Engineer: The target is the pyrroloquinoline quinone biosynthesis peptide chaperone PqqD, from Candidatus Melainabacteria bacterium.

Target sequence: MADGLENIVKESVLQMAHGVRLKDDEERQCKLLLMPECIVKLNHSASEVLELVDGNRTIEMIYSELAVRYEDDTLHRDLAEFLMDALSRGWIELKQ

Starting minibinder: RPRFGDWIIIRLEDEESLTRLFDDAEPSEPERAIIRKWYERLRARFSPEAVDQFIDDVSEEIRAR

Predicted starting complex, target first:
Amino acid sequence: MADGLENIVKESVLQMAHGVRLKDDEERQCKLLLMPECIVKLNHSASEVLELVDGNRTIEMIYSELAVRYEDDTLHRDLAEFLMDALSRGWIELKQ
Amino acid sequence: RPRFGDWIIIRLEDEESLTRLFDDAEPSEPERAIIRKWYERLRARFSPEAVDQFIDDVSEEIRAR
Repeated sequence: MADGLENIVKESVLQMAHGVRLKDDEERQCKLLLMPECIVKLNHSASEVLELVDGNRTIEMIYSELAVRYEDDTLHRDLAEFLMDALSRGWIELKQ
Repeated sequence: RPRFGDWIIIRLEDEESLTRLFDDAEPSEPERAIIRKWYERLRARFSPEAVDQFIDDVSEEIRAR
């Protein structure tokens, strides 16, 4: 079950969920997720990931862009886990 | 220790929690007054656009002090 869902997410393009807006907070050097009921203050790394969730990129495309910065063999797993968590929370969605 | 974790979830219905957006330490009373002023306008109509503007308006007024 989890492996099948992960494979579907890998091939799907990710976008911000309806009613969710990503806002730059230059003063704090992070991004904020603006939702109907709450604000999420992200750390720098999560901000970099969600900035790439633009309706044009798959998980693998996002990974490829981040791999230059995070020379670490756990990056792919950490990214997949974060994006799956974000999907489950309704922050982002699969396009289609 | 999560690489992409550590986010803070701030509920819009809770004015006190919103102070955490603007000051990592406990905000001064003048800062709280500014937040309260703009929050009263925000709570009349929540929307992502209104929240976006609220954050900008509060930040600008605090910075101008």

All structures and binding outcomes here are computed, not measured.

Binder R11, on the strand, grazes target E37 and C38, while L21, on the first helix, touches target R28, L32 and I39. What does R11P/L21F do to complex formation?

Analyst: Complex formation is predicted to be favoured, and both edits carry forward. F21 keeps L32 and I39 and trades a backbone hydrogen bond to R28 for packing, while binder S59 gains a hydrogen bond to R28. The ring may fill this patch better, though the still peripheral P11 could also contribute.

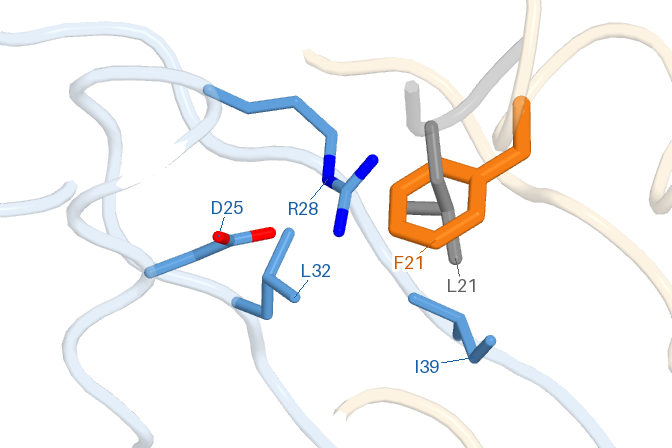
L21F beside target R28, L32 and I39, with the old side chain gray, the new one orange and target residues blue. Each close-up shows one of several predicted models, with close polar atoms joined by dashes; the text follows the consensus of the predictions, so the two can differ.

Engineer: On the binder's third helix, E49 and D56 form salt bridges with target R21 and K23, respectively. Does E49D/D56H enhance binding?

Analyst: No, predicted binding is essentially unaltered, so neither edit is kept. D49 still pairs with R21, but H56 finds no steady partner, suggesting that the D56 bridge is dispensable.

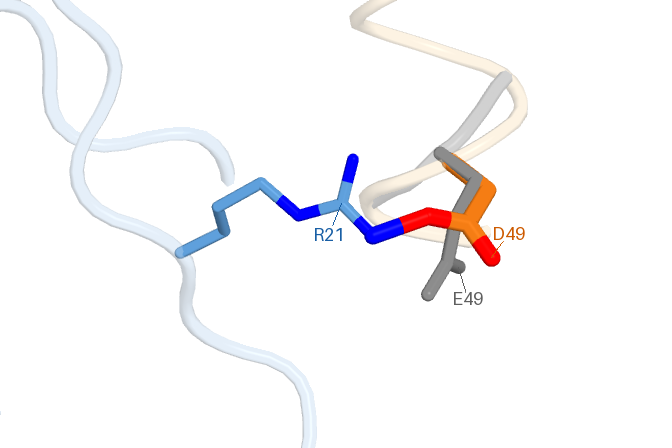
E49D beside target R21.

Engineer: Binder loop residue R3 forms salt bridges with target D72 and D78 and also touches N43, Y70, T74 and L75. L12, just past the strand, lies against target E37, C38 and I39. Does R3M/L12V make the binder less effective?

Analyst: No, it is predicted to be about equally effective, and the best design so far stands. M3 loses the salt bridges but still touches Y70 and D78, and V12 keeps leucine's contacts.

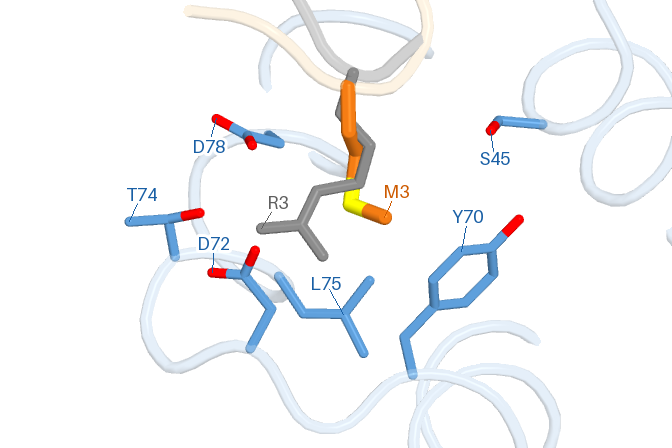
R3M near target Y70, D72 and D78.

Engineer: Is binding lost when R3V alone removes that arginine and its salt bridges?

Analyst: No, it is preserved in the prediction, though the edit is not adopted. V3 keeps only the backbone hydrogen bond to target N43. Arginine's many contacts apparently add little, perhaps because water competes for the charged groups.

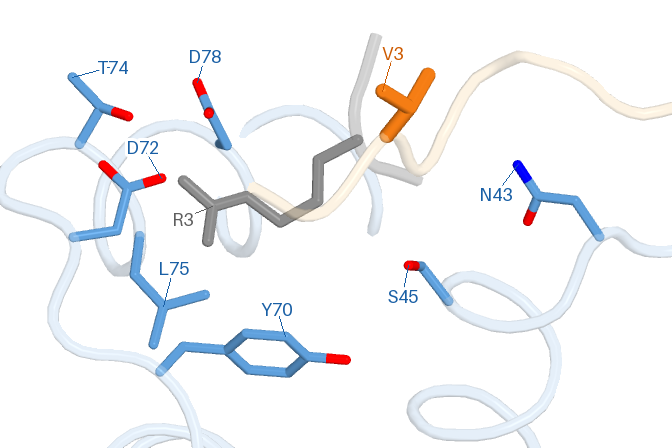
R3V near target N43, D72 and D78.

Engineer: Binder loop residue D6 brushes target N43, and strand residue I10 meets target I39 through both backbone and side chain. Predict the outcome of D6N/I10Q.

Analyst: Complex formation is predicted to be disfavoured, so the variant is dropped. Both residues keep their contacts, which leaves the decline unexplained. Polar glutamine may suit I39 poorly, but D6N could share the blame.

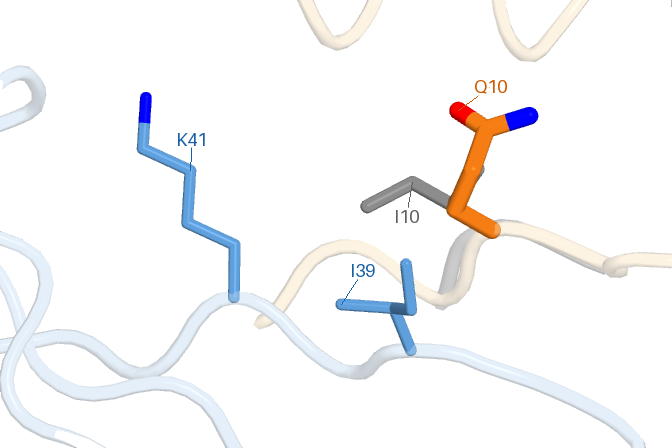
I10Q beside target I39 and K41.

Engineer: Binder loop residue F4 nestles among target S45, V49, L75, D78, L79 and F82, and L12 lies along target E37 to I39. Does F4Y/L12M enhance binding?

Analyst: No, modelled binding is about the same, and neither edit stays. Y4 keeps all those neighbours except L75, and M12 mirrors leucine. The pocket seems to accept either aromatic ring.

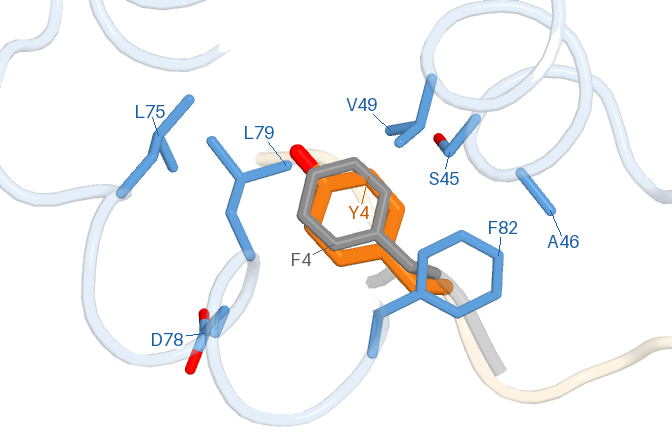
F4Y among target V49, L75, L79 and F82.

Engineer: Binder F22, on the first helix, skims target R28, while I55, on the third, rests against target K23 and I39. Does F22Y/I55V render the binder less effective?

Analyst: Yes, it is predicted to be far less effective and is discarded. Y22 still skims R28, but V55 no longer reaches I39, and binder S59 loses its hydrogen bond to R28. The shorter valine may leave a gap, although the added hydroxyl at 22 could also matter.

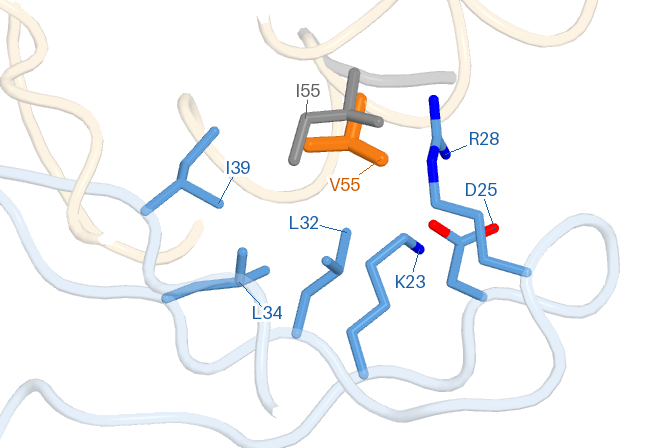
I55V near target K23, R28 and I39.

Engineer: Binder L18, on the first helix, makes only glancing contact with target I39. Is binding lost with L18H?

Analyst: Yes, predicted binding declines sharply, and leucine stays. No reliable bound arrangement emerges, so there are no new contacts to read. A polar ring here may disturb the binder's own hydrophobic packing.

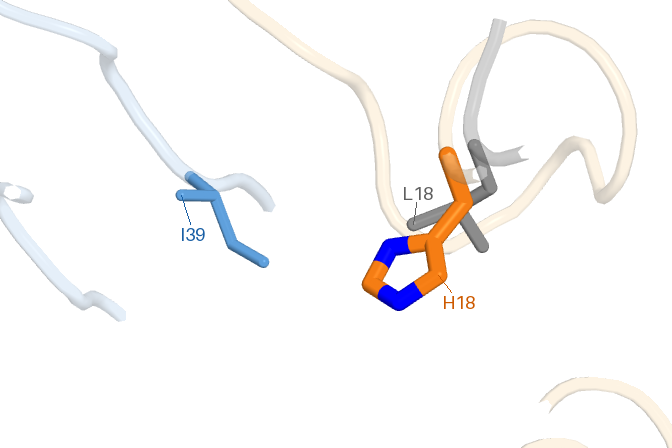
L18H near target I39.

Engineer: Binder I10 and I55 both touch target I39, and I55 also meets target K23. How does I10W/I55N affect complex formation?

Analyst: It is predicted to be strongly disfavoured, so both isoleucines remain. The binder cannot be placed with confidence. Bulk at 10, polarity at 55, or both might disrupt the hydrophobic cluster around I39.

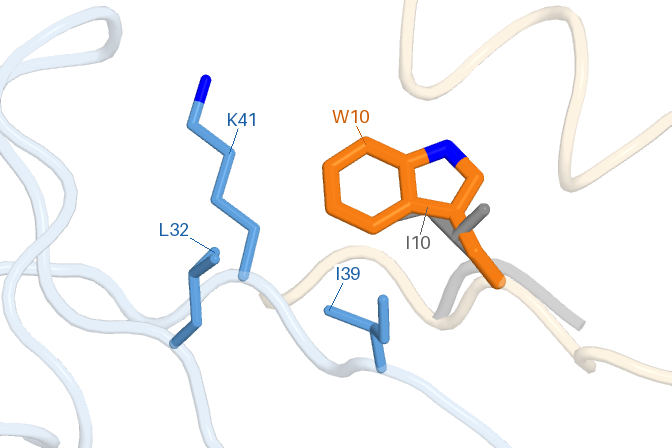
I10W near target L32, I39 and K41.

Engineer: Binder loop residue W7 contacts target V40, L42, R89 and W91, while F21 covers target R28, L32 and I39. Does W7L/F21I enhance binding?

Analyst: No, computed binding hardly changes, and the best design so far stands. L7 exchanges R89 for target N43 and A46, while I21 keeps I39 and makes a backbone hydrogen bond to R28. Smaller hydrophobic side chains seem tolerable, at least together.

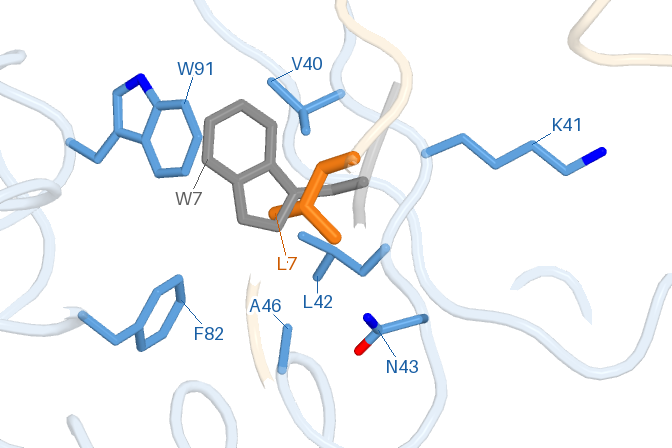
W7L among target V40, L42, A46 and W91.

Engineer: W7Y/S59T changes that same tryptophan, along with a third-helix serine that hydrogen bonds to target R28. Is the binder less effective?

Analyst: No, it is predicted to be more effective and becomes the best design so far. Y7 keeps tryptophan's neighbours, adds target F82, and hydrogen bonds to target D85 and R89. T59 retains the R28 bond and adds packing against target E27. Tyrosine plausibly suits a hydrophobic patch with a charged rim, but either edit could supply the gain.

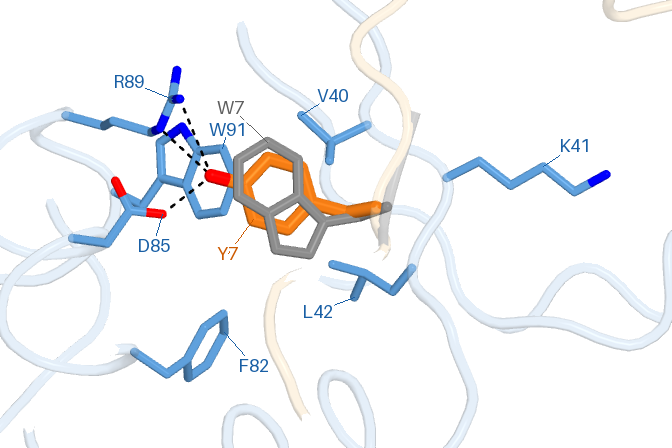
W7Y among target F82, D85, R89 and W91.

Engineer: Binder I10 sits against target I39, and loop residue F46 against target P36. Is binding lost with I10M/F46Y?

Analyst: Yes, it is expected to decline steeply, so the pair is rejected. M10 keeps I39 and adds target K41, and Y46 keeps P36. However, binder F21, E49 and I55 lose contacts with target I39, R21 and L34, respectively, suggesting that one or both edits shift the helices.

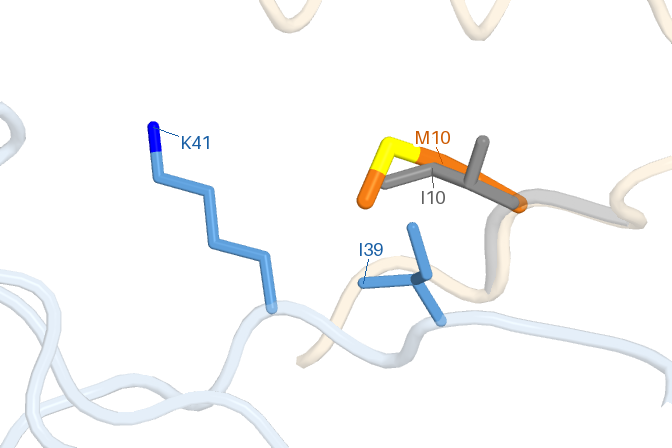
I10M beside target I39 and K41.

Engineer: Binder D6 now rests against target N43, and R63, late in the third helix, forms a salt bridge with target E27. Predict the outcome of D6T/R63Y.

Analyst: Complex formation is predicted to be disfavoured, and neither edit is kept. T6 gains a hydrogen bond to N43, while Y63 touches E27 without pairing charges. The lost bridge is a plausible cause, though it is not isolated here.

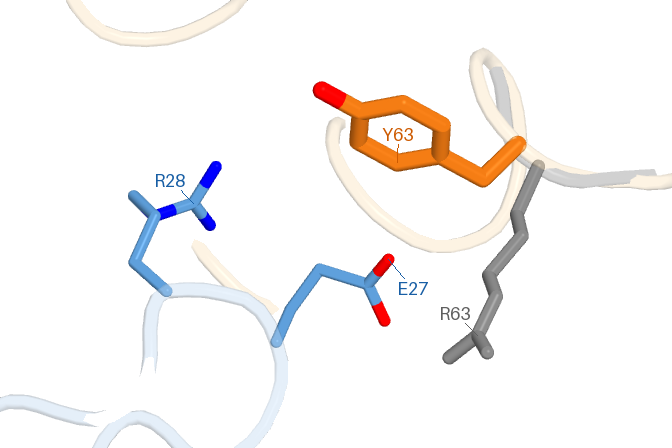
R63Y beside target E27 and R28.

Engineer: On the binder's third helix, P48 touches target G19 and R21, and T59 engages target E27 and R28. Does P48R/T59Q enhance binding?

Analyst: No, it greatly reduces predicted binding and is set aside. R48 meets target V20, R21 and L34, Q59 loses the R28 hydrogen bond, and binder E49 loses its bridge to R21. Arginine may crowd or repel R21, and glutamine may be too long for its site.

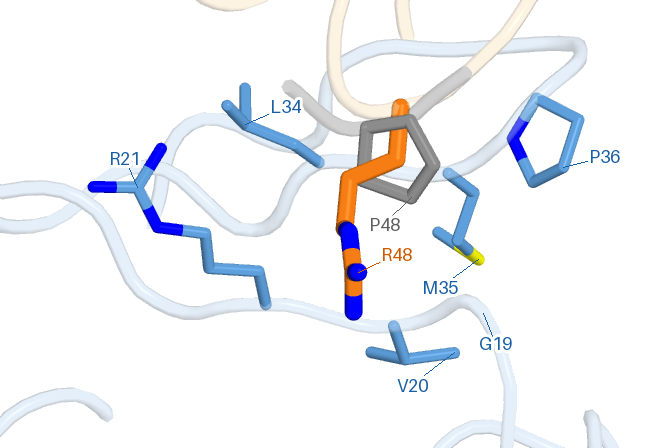
P48R near target V20, R21 and L34.

Engineer: Binder D52, on the same helix, forms salt bridges with target R21 and K23 and touches L34, while R63 pairs with target E27. Does D52L/R63Y render the binder less effective?

Analyst: Yes, far less effective by prediction, so both edits are dropped. L52 and Y63 touch the same partners, but all their salt bridges vanish. The other R63Y variant suffers less, hinting that the charge at 52 matters, although that variant also carries D6T.

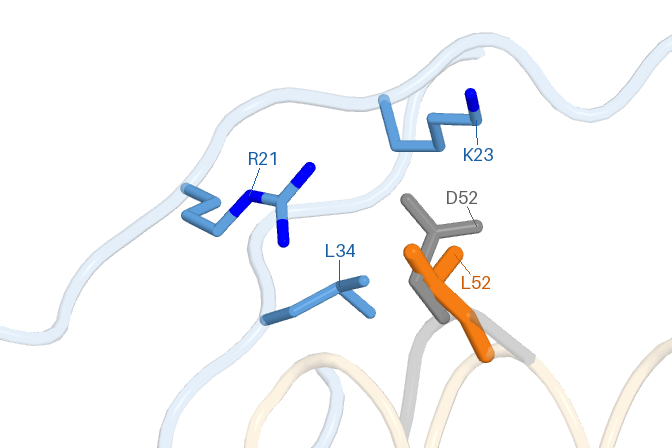
D52L beside target R21, K23 and L34.

Engineer: Is binding lost when P48A alone replaces the binder proline beside target G19 and R21?

Analyst: No, binding is predicted to improve, and the edit is kept. A48 instead lies against target L34 and M35. Arginine also reaches L34, so that contact alone is an unlikely explanation; a small side chain may let the helix settle more snugly.

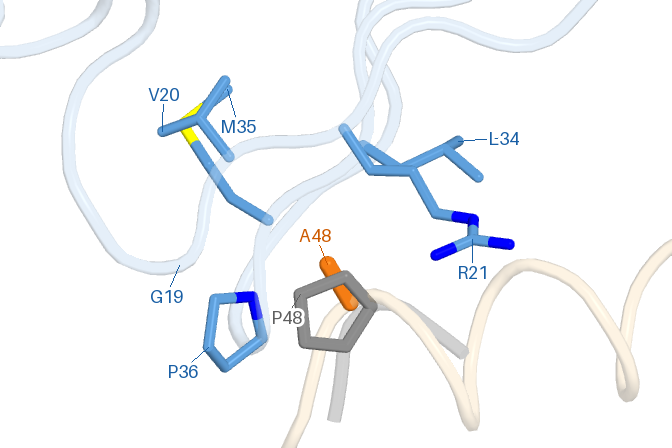
P48A near target G19, R21, L34 and M35.

Engineer: Which design is best overall?

Analyst: The one carrying W7Y/R11P/L21F/P48A/S59T, which has a confidently modelled interface and is predicted to bind far better than the start.

Final sequence: RPRFGDYIIIPLEDEESLTRFFDDAEPSEPERAIIRKWYERLRARFSAEAVDQFIDDVTEEIRAR

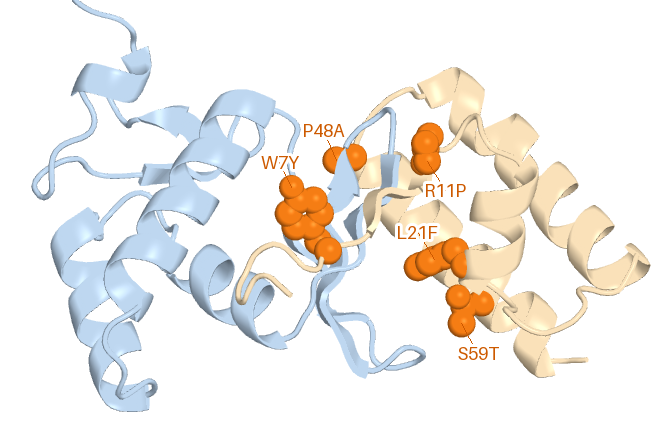
The final complex, with the target pale blue, the binder pale orange and side chains that differ from the start as orange spheres.

Engineer: What does this target want from a binder?

Analyst: The predictions favour a backbone pairing of binder positions 8, 10 and 12 with target K41, I39 and E37, with hydrophobic binder I10, F21 and I55 gathered around I39. In the binder's loop, an aromatic at 4 fills the pocket by target L79 and F82, and tyrosine at 7 combines packing with hydrogen bonds. Along the third helix, they favour alanine at 48, aspartate at 52 facing target R21 and K23, threonine at 59 by target R28, and arginine at 63 facing target E27. Binder positions 3, 12 and 56 appear tolerant.

They argue most directly against histidine at binder position 18. From paired edits, and so less certainly, they also discourage replacing I10, making 55 smaller or polar, putting long side chains at 48 and 59, and removing the charges at 52 and 63.